Student: How does a nanobody hold on to a site made mostly of loops, where exposed backbone needs hydrogen-bond partners and nonpolar side chains need cover? The target is an SH3 domain-containing protein from Streptomyces.

Target: MKSVVRRRGAIVAALSAGALALATGNASAANALIHVTSGAGAGVYNTTHTRFGKVGIPDLGFGDAIVADCWDRGDNLSNHGNVWYHTVSERYTAGTGQELFVTGWTYGAYVDGNEAFHSGDIPEC

Starting nanobody: QWQLVESGGGLVQAGGSLRLSCTASGFTFSSYNMGWYRQTAGNEREWVAFIWDDGSTLYADSVKGRFTISRDNAKNTVYLQMNSLKPEDTAVYYCAANNGNDRNGFIYWGQGTPVTVSS

Here is the predicted structure of the unmutated complex.
Amino acid sequence: MKSVVRRRGAIVAALSAGALALATGNASAANALIHVTSGAGAGVYNTTHTRFGKVGIPDLGFGDAIVADCWDRGDNLSNHGNVWYHTVSERYTAGTGQELFVTGWTYGAYVDGNEAFHSGDIPEC
Amino acid sequence: QWQLVESGGGLVQAGGSLRLSCTASGFTFSSYNMGWYRQTAGNEREWVAFIWDDGSTLYADSVKGRFTISRDNAKNTVYLQMNSLKPEDTAVYYCAANNGNDRNGFIYWGQGTPVTVSS
């Protein structure tokens, strides 16, 4: 029984909306704030395969950030590998900064050159 | 039932202008973020411009300074003013609405309006 990442999944705005692993000994999966350091532009997709389209929010560019909870394999775009970040929120630097909480997938090479993946900052889904 | 209807597309010469409109019904328009996307045959849909419910805007680099997104909540309408058009702007333009304030927000899409920019 995999524990749910309460913050991102259970925020039930109600009471305000929120709760693991023995692998970690704790209840919640690790979430990572990942800064976009690539200039390529990272779309937010419905799946790890781009043919199923984007979720309909702005692409992330240099200086933006995502919060991701795991990675998985998917399309290999322009021969930059097959690592995709499961993205649970997006932070844009436009104006005073804007945040969205739309779940989707971002291509790791176009986010941070796969640095979070290589550093082990998030687990495999 | 919700609906998004785009209009204002057509044929225009390079350097010209067009104004696209997207009129919404079936949801609380003022609570939704709105965006414009475009797609050419054989390519994935490309984001163009986005406007938050509070009026903040964001543009793709390829259109900054030429395109302006705006909204009129009284008319349930989002606009895309496209100036200094180039042949590369030729595409089908889609309106989208999402409730990005909720992790499970839905994304609604219009049917698209074609724009052709002749050289």

Tutor: It has to match shape and polarity together. Every structure here, and every verdict on whether binding rises, falls or holds, is computed rather than measured. Numbering runs sequentially along each chain, not by an antibody scheme. Each design is made from and compared with the incumbent, the best so far.

Student: What does G100M do in the binder's CDR3?

Tutor: It ranks far worse. The glycine makes a backbone-to-backbone hydrogen bond with target F101, while the methionine design has no reliable placement. Perhaps that close approach needs glycine's small size or flexibility.

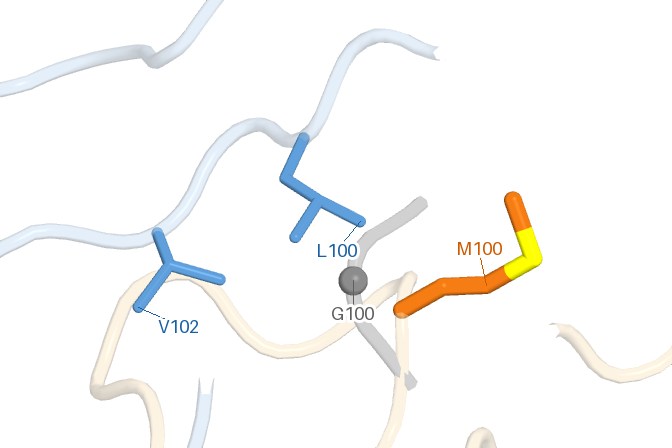
G100M near target L100 and V102, with the old residue gray, the new one orange and the target's residues blue. The close-ups each come from a single predicted structure, whose polar contacts are dashed; a bond that most other predictions lack is treated as absent in the text.

Student: And R103L, in the same loop?

Tutor: It scores far below the incumbent. The arginine only grazes target F101, V102 and T103, yet leucine leaves the binding mode uncertain. Such light contacts don't explain so large a drop.

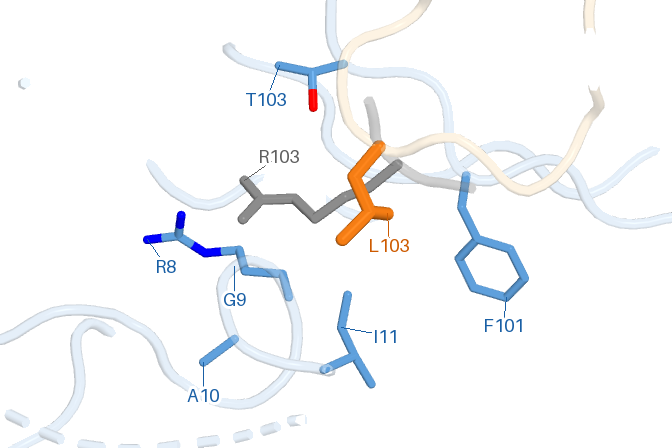
R103L overlaid on the earlier pose, near target F101 and T103.

Student: What about L58F in CDR2?

Tutor: The predicted effect is strongly negative. Leucine nestles against target P58, Y92 and A94, and no convincing complex emerges with phenylalanine. Both are nonpolar, so the ring's size or shape is the likely problem.

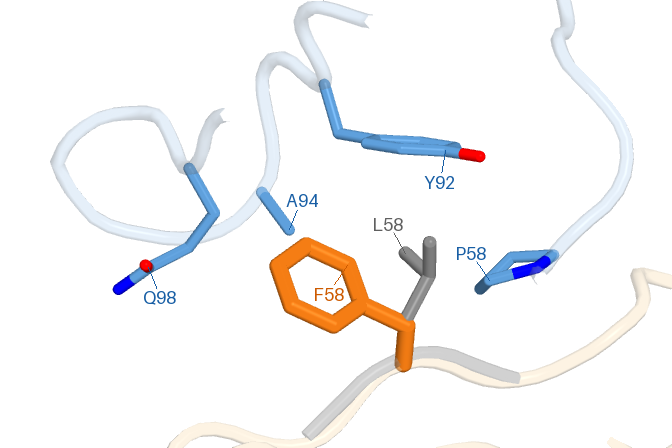
L58F overlaid on the earlier pose, near target P58, Y92 and A94.

Student: And L58W?

Tutor: It also ranks far worse, with no dependable arrangement to replace leucine's packing. Tryptophan is larger still, which fits the idea of limited room.

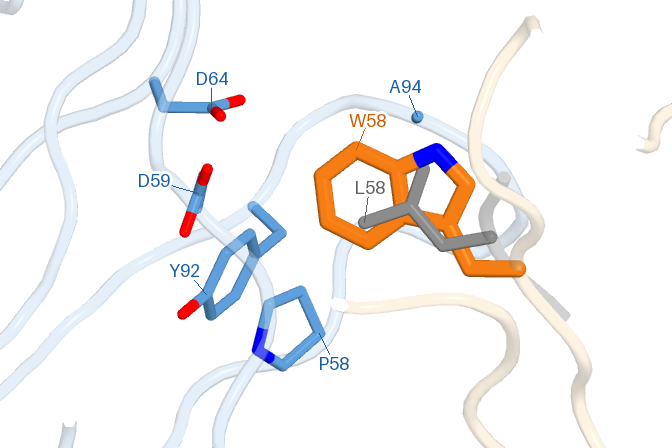
L58W near target P58, D59, Y92 and A94.

Student: How does F50M fare in CDR2?

Tutor: It is much less likely to bind, by the model. Phenylalanine rests against target P58 and L100, whereas methionine's contacts can't be assigned. A flexible chain may cover this patch less well than a flat, rigid ring.

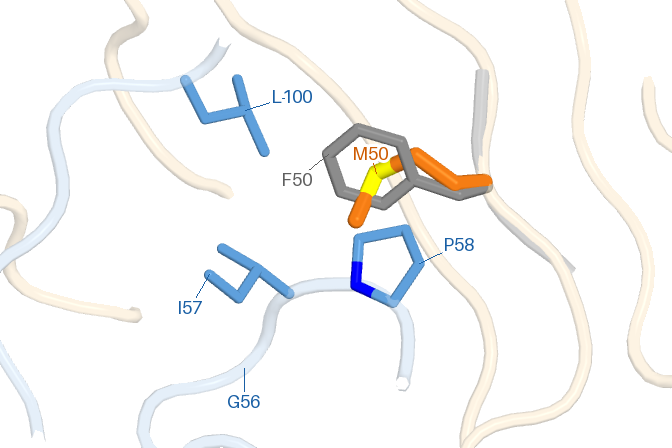
F50M overlaid on the earlier pose, near target I57, P58 and L100.

Student: Back in CDR3, what about R103V?

Tutor: It is computed to be highly unfavorable. Arginine's glancing contacts give way to an unresolved complex. Valine branches close to the backbone and could alter the loop, but the contacts don't establish a cause.

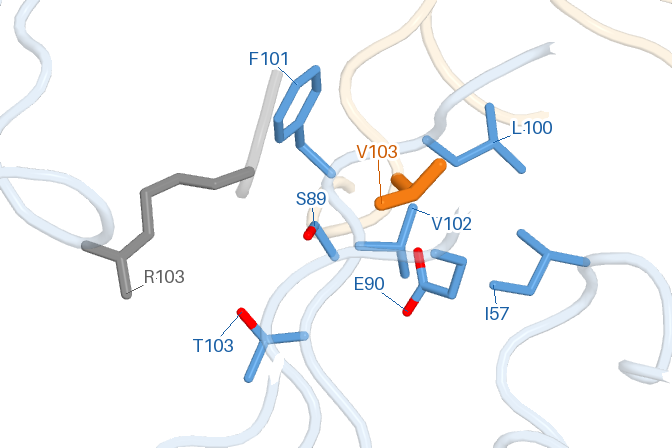
R103V overlaid on the earlier pose, near target F101, V102 and T103.

Student: What does I107T do, further along CDR3?

Tutor: It ranks better and becomes the incumbent. Isoleucine lies against target V55 and G56. Threonine keeps both contacts and adds a hydrogen bond to the backbone of V55. The gain plausibly comes from keeping a branched shape while offering a hydroxyl to an exposed peptide group.

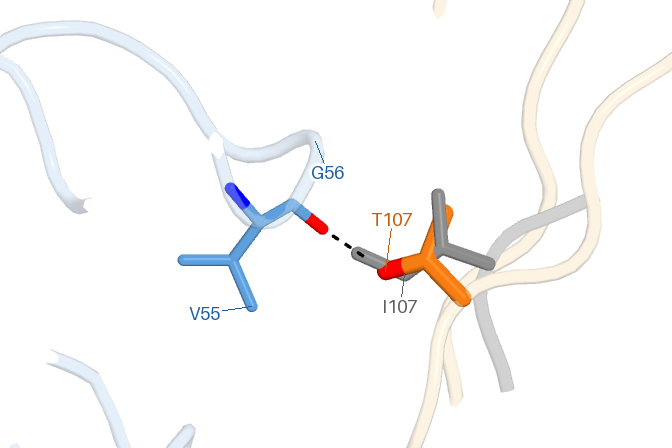
I107T near target V55 and G56.

Student: With T107 carried forward, what about S56V in CDR2?

Tutor: That scores far below the incumbent. Serine touches target Q98 and hydrogen-bonds to it, while the valine design can't be placed with confidence. Valine has no hydroxyl, so it may leave the glutamine's amide short of a partner.

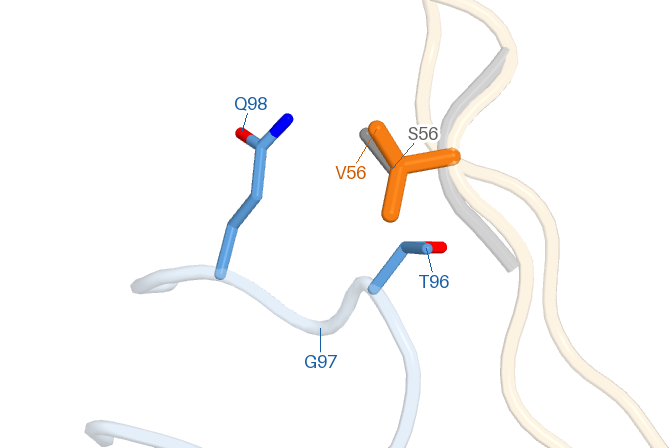
S56V overlaid on the earlier pose, near target T96, G97 and Q98.

Student: And L58Y?

Tutor: It ranks far worse. Leucine's fit against target P58, Y92 and A94 has no trustworthy counterpart with tyrosine. Phenylalanine, tryptophan and tyrosine all lose here, suggesting that this patch prefers a compact aliphatic group.

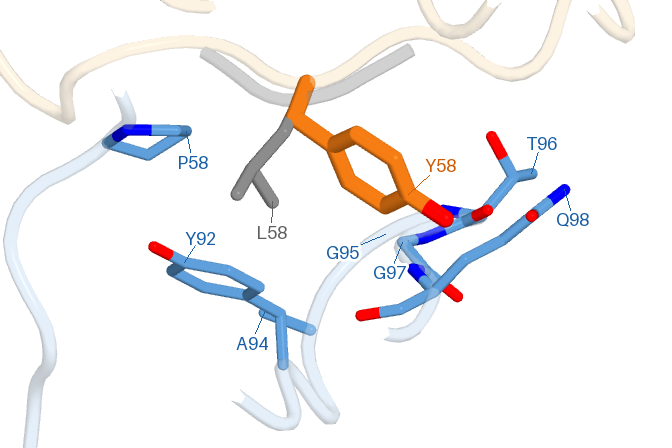
L58Y overlaid on the earlier pose, near target P58, Y92 and A94.

Student: What happens with W52S in CDR2?

Tutor: The predicted effect is large and negative. Tryptophan spans target Y92, Q98 and L100, and with serine the docking is uncertain. Such a short side chain probably leaves much of that surface uncovered.

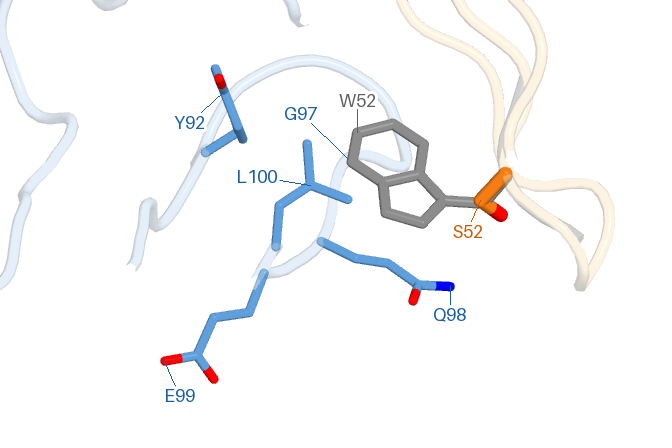
W52S overlaid on the earlier pose, near target Y92, Q98 and L100.

Student: How about G100L in the binder?

Tutor: By the model, it is far less likely to bind. Glycine's backbone bond to target F101 can't be confirmed with leucine, since no clear complex emerges. As with methionine, a bulky side chain may obstruct the pairing or reshape the loop.

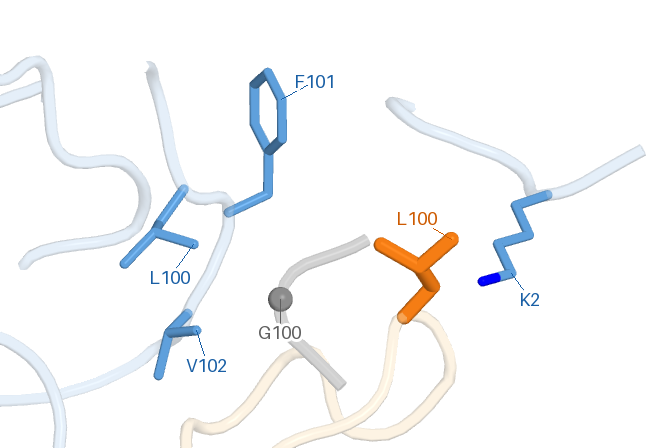
Binder G100L overlaid on the earlier pose, near target L100, F101 and V102.

Student: And N101P next door?

Tutor: It scores far below the incumbent and has no settled placement. The asparagine makes no lasting contact with the target, so lost contacts don't explain this. Proline restricts the backbone and removes its amide hydrogen, which might distort CDR3.

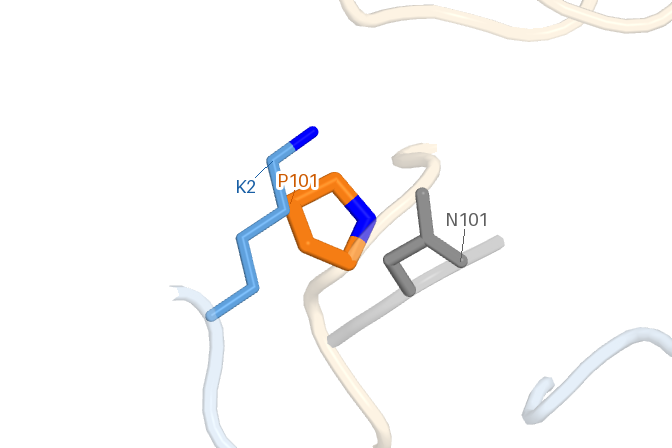
N101P overlaid on the earlier pose, near target K2.

Student: What does S56Y do?

Tutor: It is computed to be strongly unfavorable. Serine's bond to target Q98 gives way to an uncertain interface. Tyrosine has a hydroxyl too, but much farther out. Taken with valine, this suggests a need for something both small and polar.

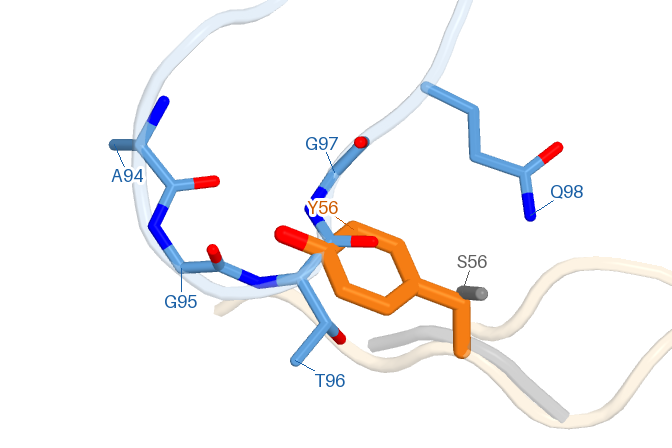
S56Y overlaid on the earlier pose, near target A94, T96 and Q98.

Student: What about F50Y?

Tutor: It scores above the incumbent and takes its place, keeping T107. Phenylalanine at this stage touches target I57, P58 and L100, and tyrosine preserves that packing. Elsewhere, binder R103 gains a backbone-to-backbone hydrogen bond with target F101. The new hydroxyl has no evident bonding partner on the target, so the benefit may be indirect.

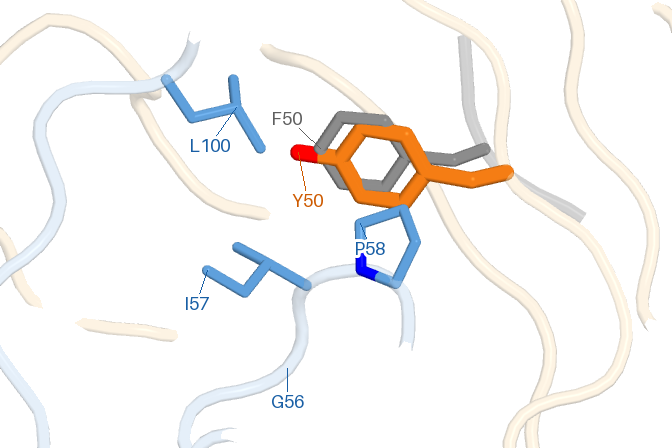
F50Y near target I57, P58 and L100.

Student: With Y50 and T107 in the binder, how does R103E fare?

Tutor: It ranks far worse. The arginine now lies against target V88 and hydrogen-bonds to its backbone, while its own backbone pairs with target F101 and T103. It also sits near the positive charge of target R7, so glutamate might seem attractive, yet it yields no reliable complex. Arginine's reach and hydrogen-bond donors may matter more than that repulsion.

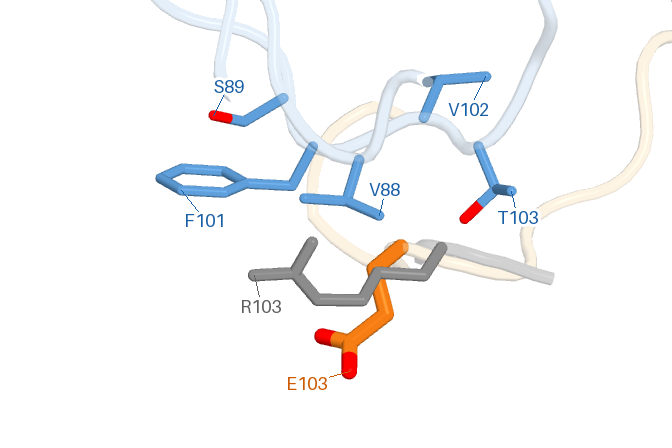
R103E overlaid on the earlier pose, near target V88, F101 and T103.

Student: And R103N?

Tutor: The predicted effect is strongly negative. Of arginine's contacts, asparagine keeps only a hydrogen bond from its backbone to target T103. The nanobody shifts, and its S56 no longer packs against target Q98. Polarity alone seems insufficient here.

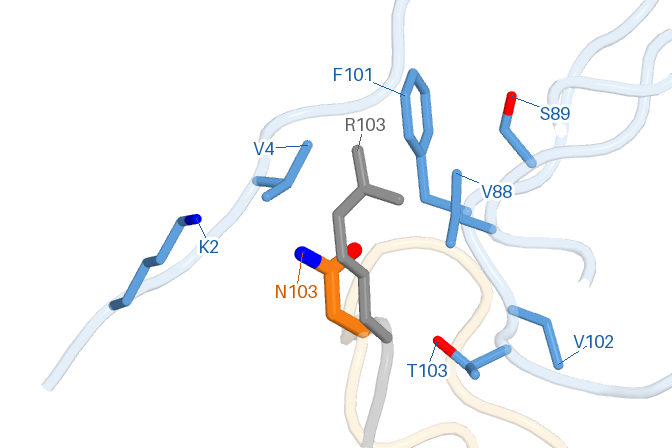
R103N near target V88, F101 and T103.

Student: What about W52L?

Tutor: It scores far below the incumbent. Tryptophan's contacts with target Y92, Q98 and L100 give way to an ill-defined complex. Leucine is hydrophobic but loses as serine does, so the broad ring probably matters.

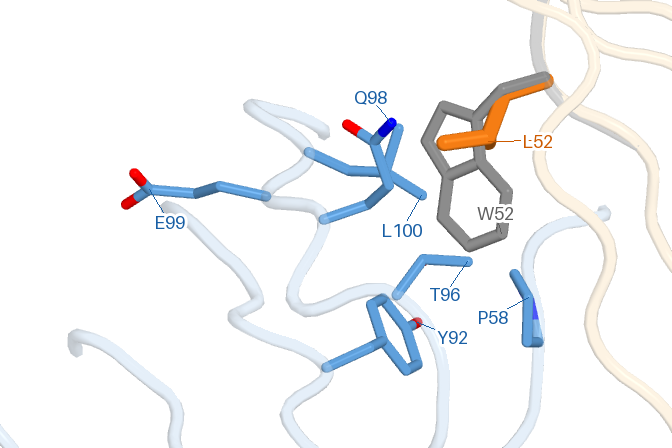
W52L overlaid on the earlier pose, near target Y92, Q98 and L100.

Student: Which design is best overall?

Tutor: The one carrying I107T and F50Y. It ranks far better than the start, and its predicted interface is moderately confident.

Its sequence: QWQLVESGGGLVQAGGSLRLSCTASGFTFSSYNMGWYRQTAGNEREWVAYIWDDGSTLYADSVKGRFTISRDNAKNTVYLQMNSLKPEDTAVYYCAANNGNDRNGFTYWGQGTPVTVSS

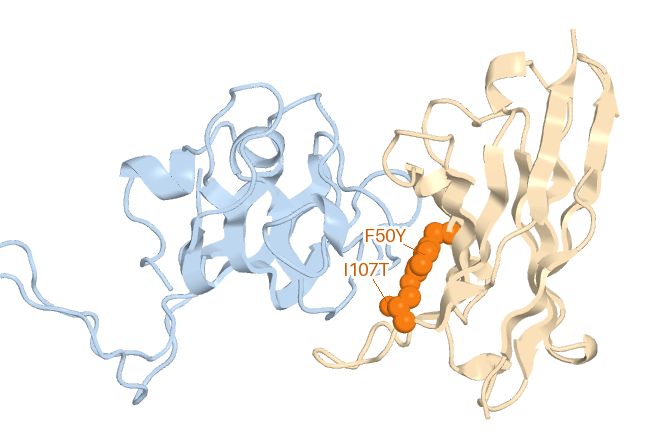
The whole final complex, with the target pale blue, the binder pale orange and the side chains from F50Y and I107T as orange spheres.

Student: So what does this target want from a binder?

Tutor: In CDR2, the predictions favor well-fitted cover for target P58, Y92 and L100. That means an aromatic ring at binder position 50, preferably tyrosine, a broad tryptophan at 52, and leucine rather than an aromatic at 58. Beside them, the short, polar D54 and S56 hydrogen-bond to target Q98.

In CDR3, they favor partners for the target's backbone: glycine at 100 for target F101, arginine at 103 for target V88, F101 and T103, and threonine at 107 for target V55. The binder's framework also takes part. Its Y37, R45, W47 and W109 meet the target loop from K54 to D59, and its E44 bonds to target Y45, though no replacement tests these positions or binder D54.

The predictions argue against adding bulk at binder positions 56, 58 or 100, removing the rings at 50 or 52, putting proline at 101, and trading the arginine at 103 for a shorter side chain, whether nonpolar, polar or acidic.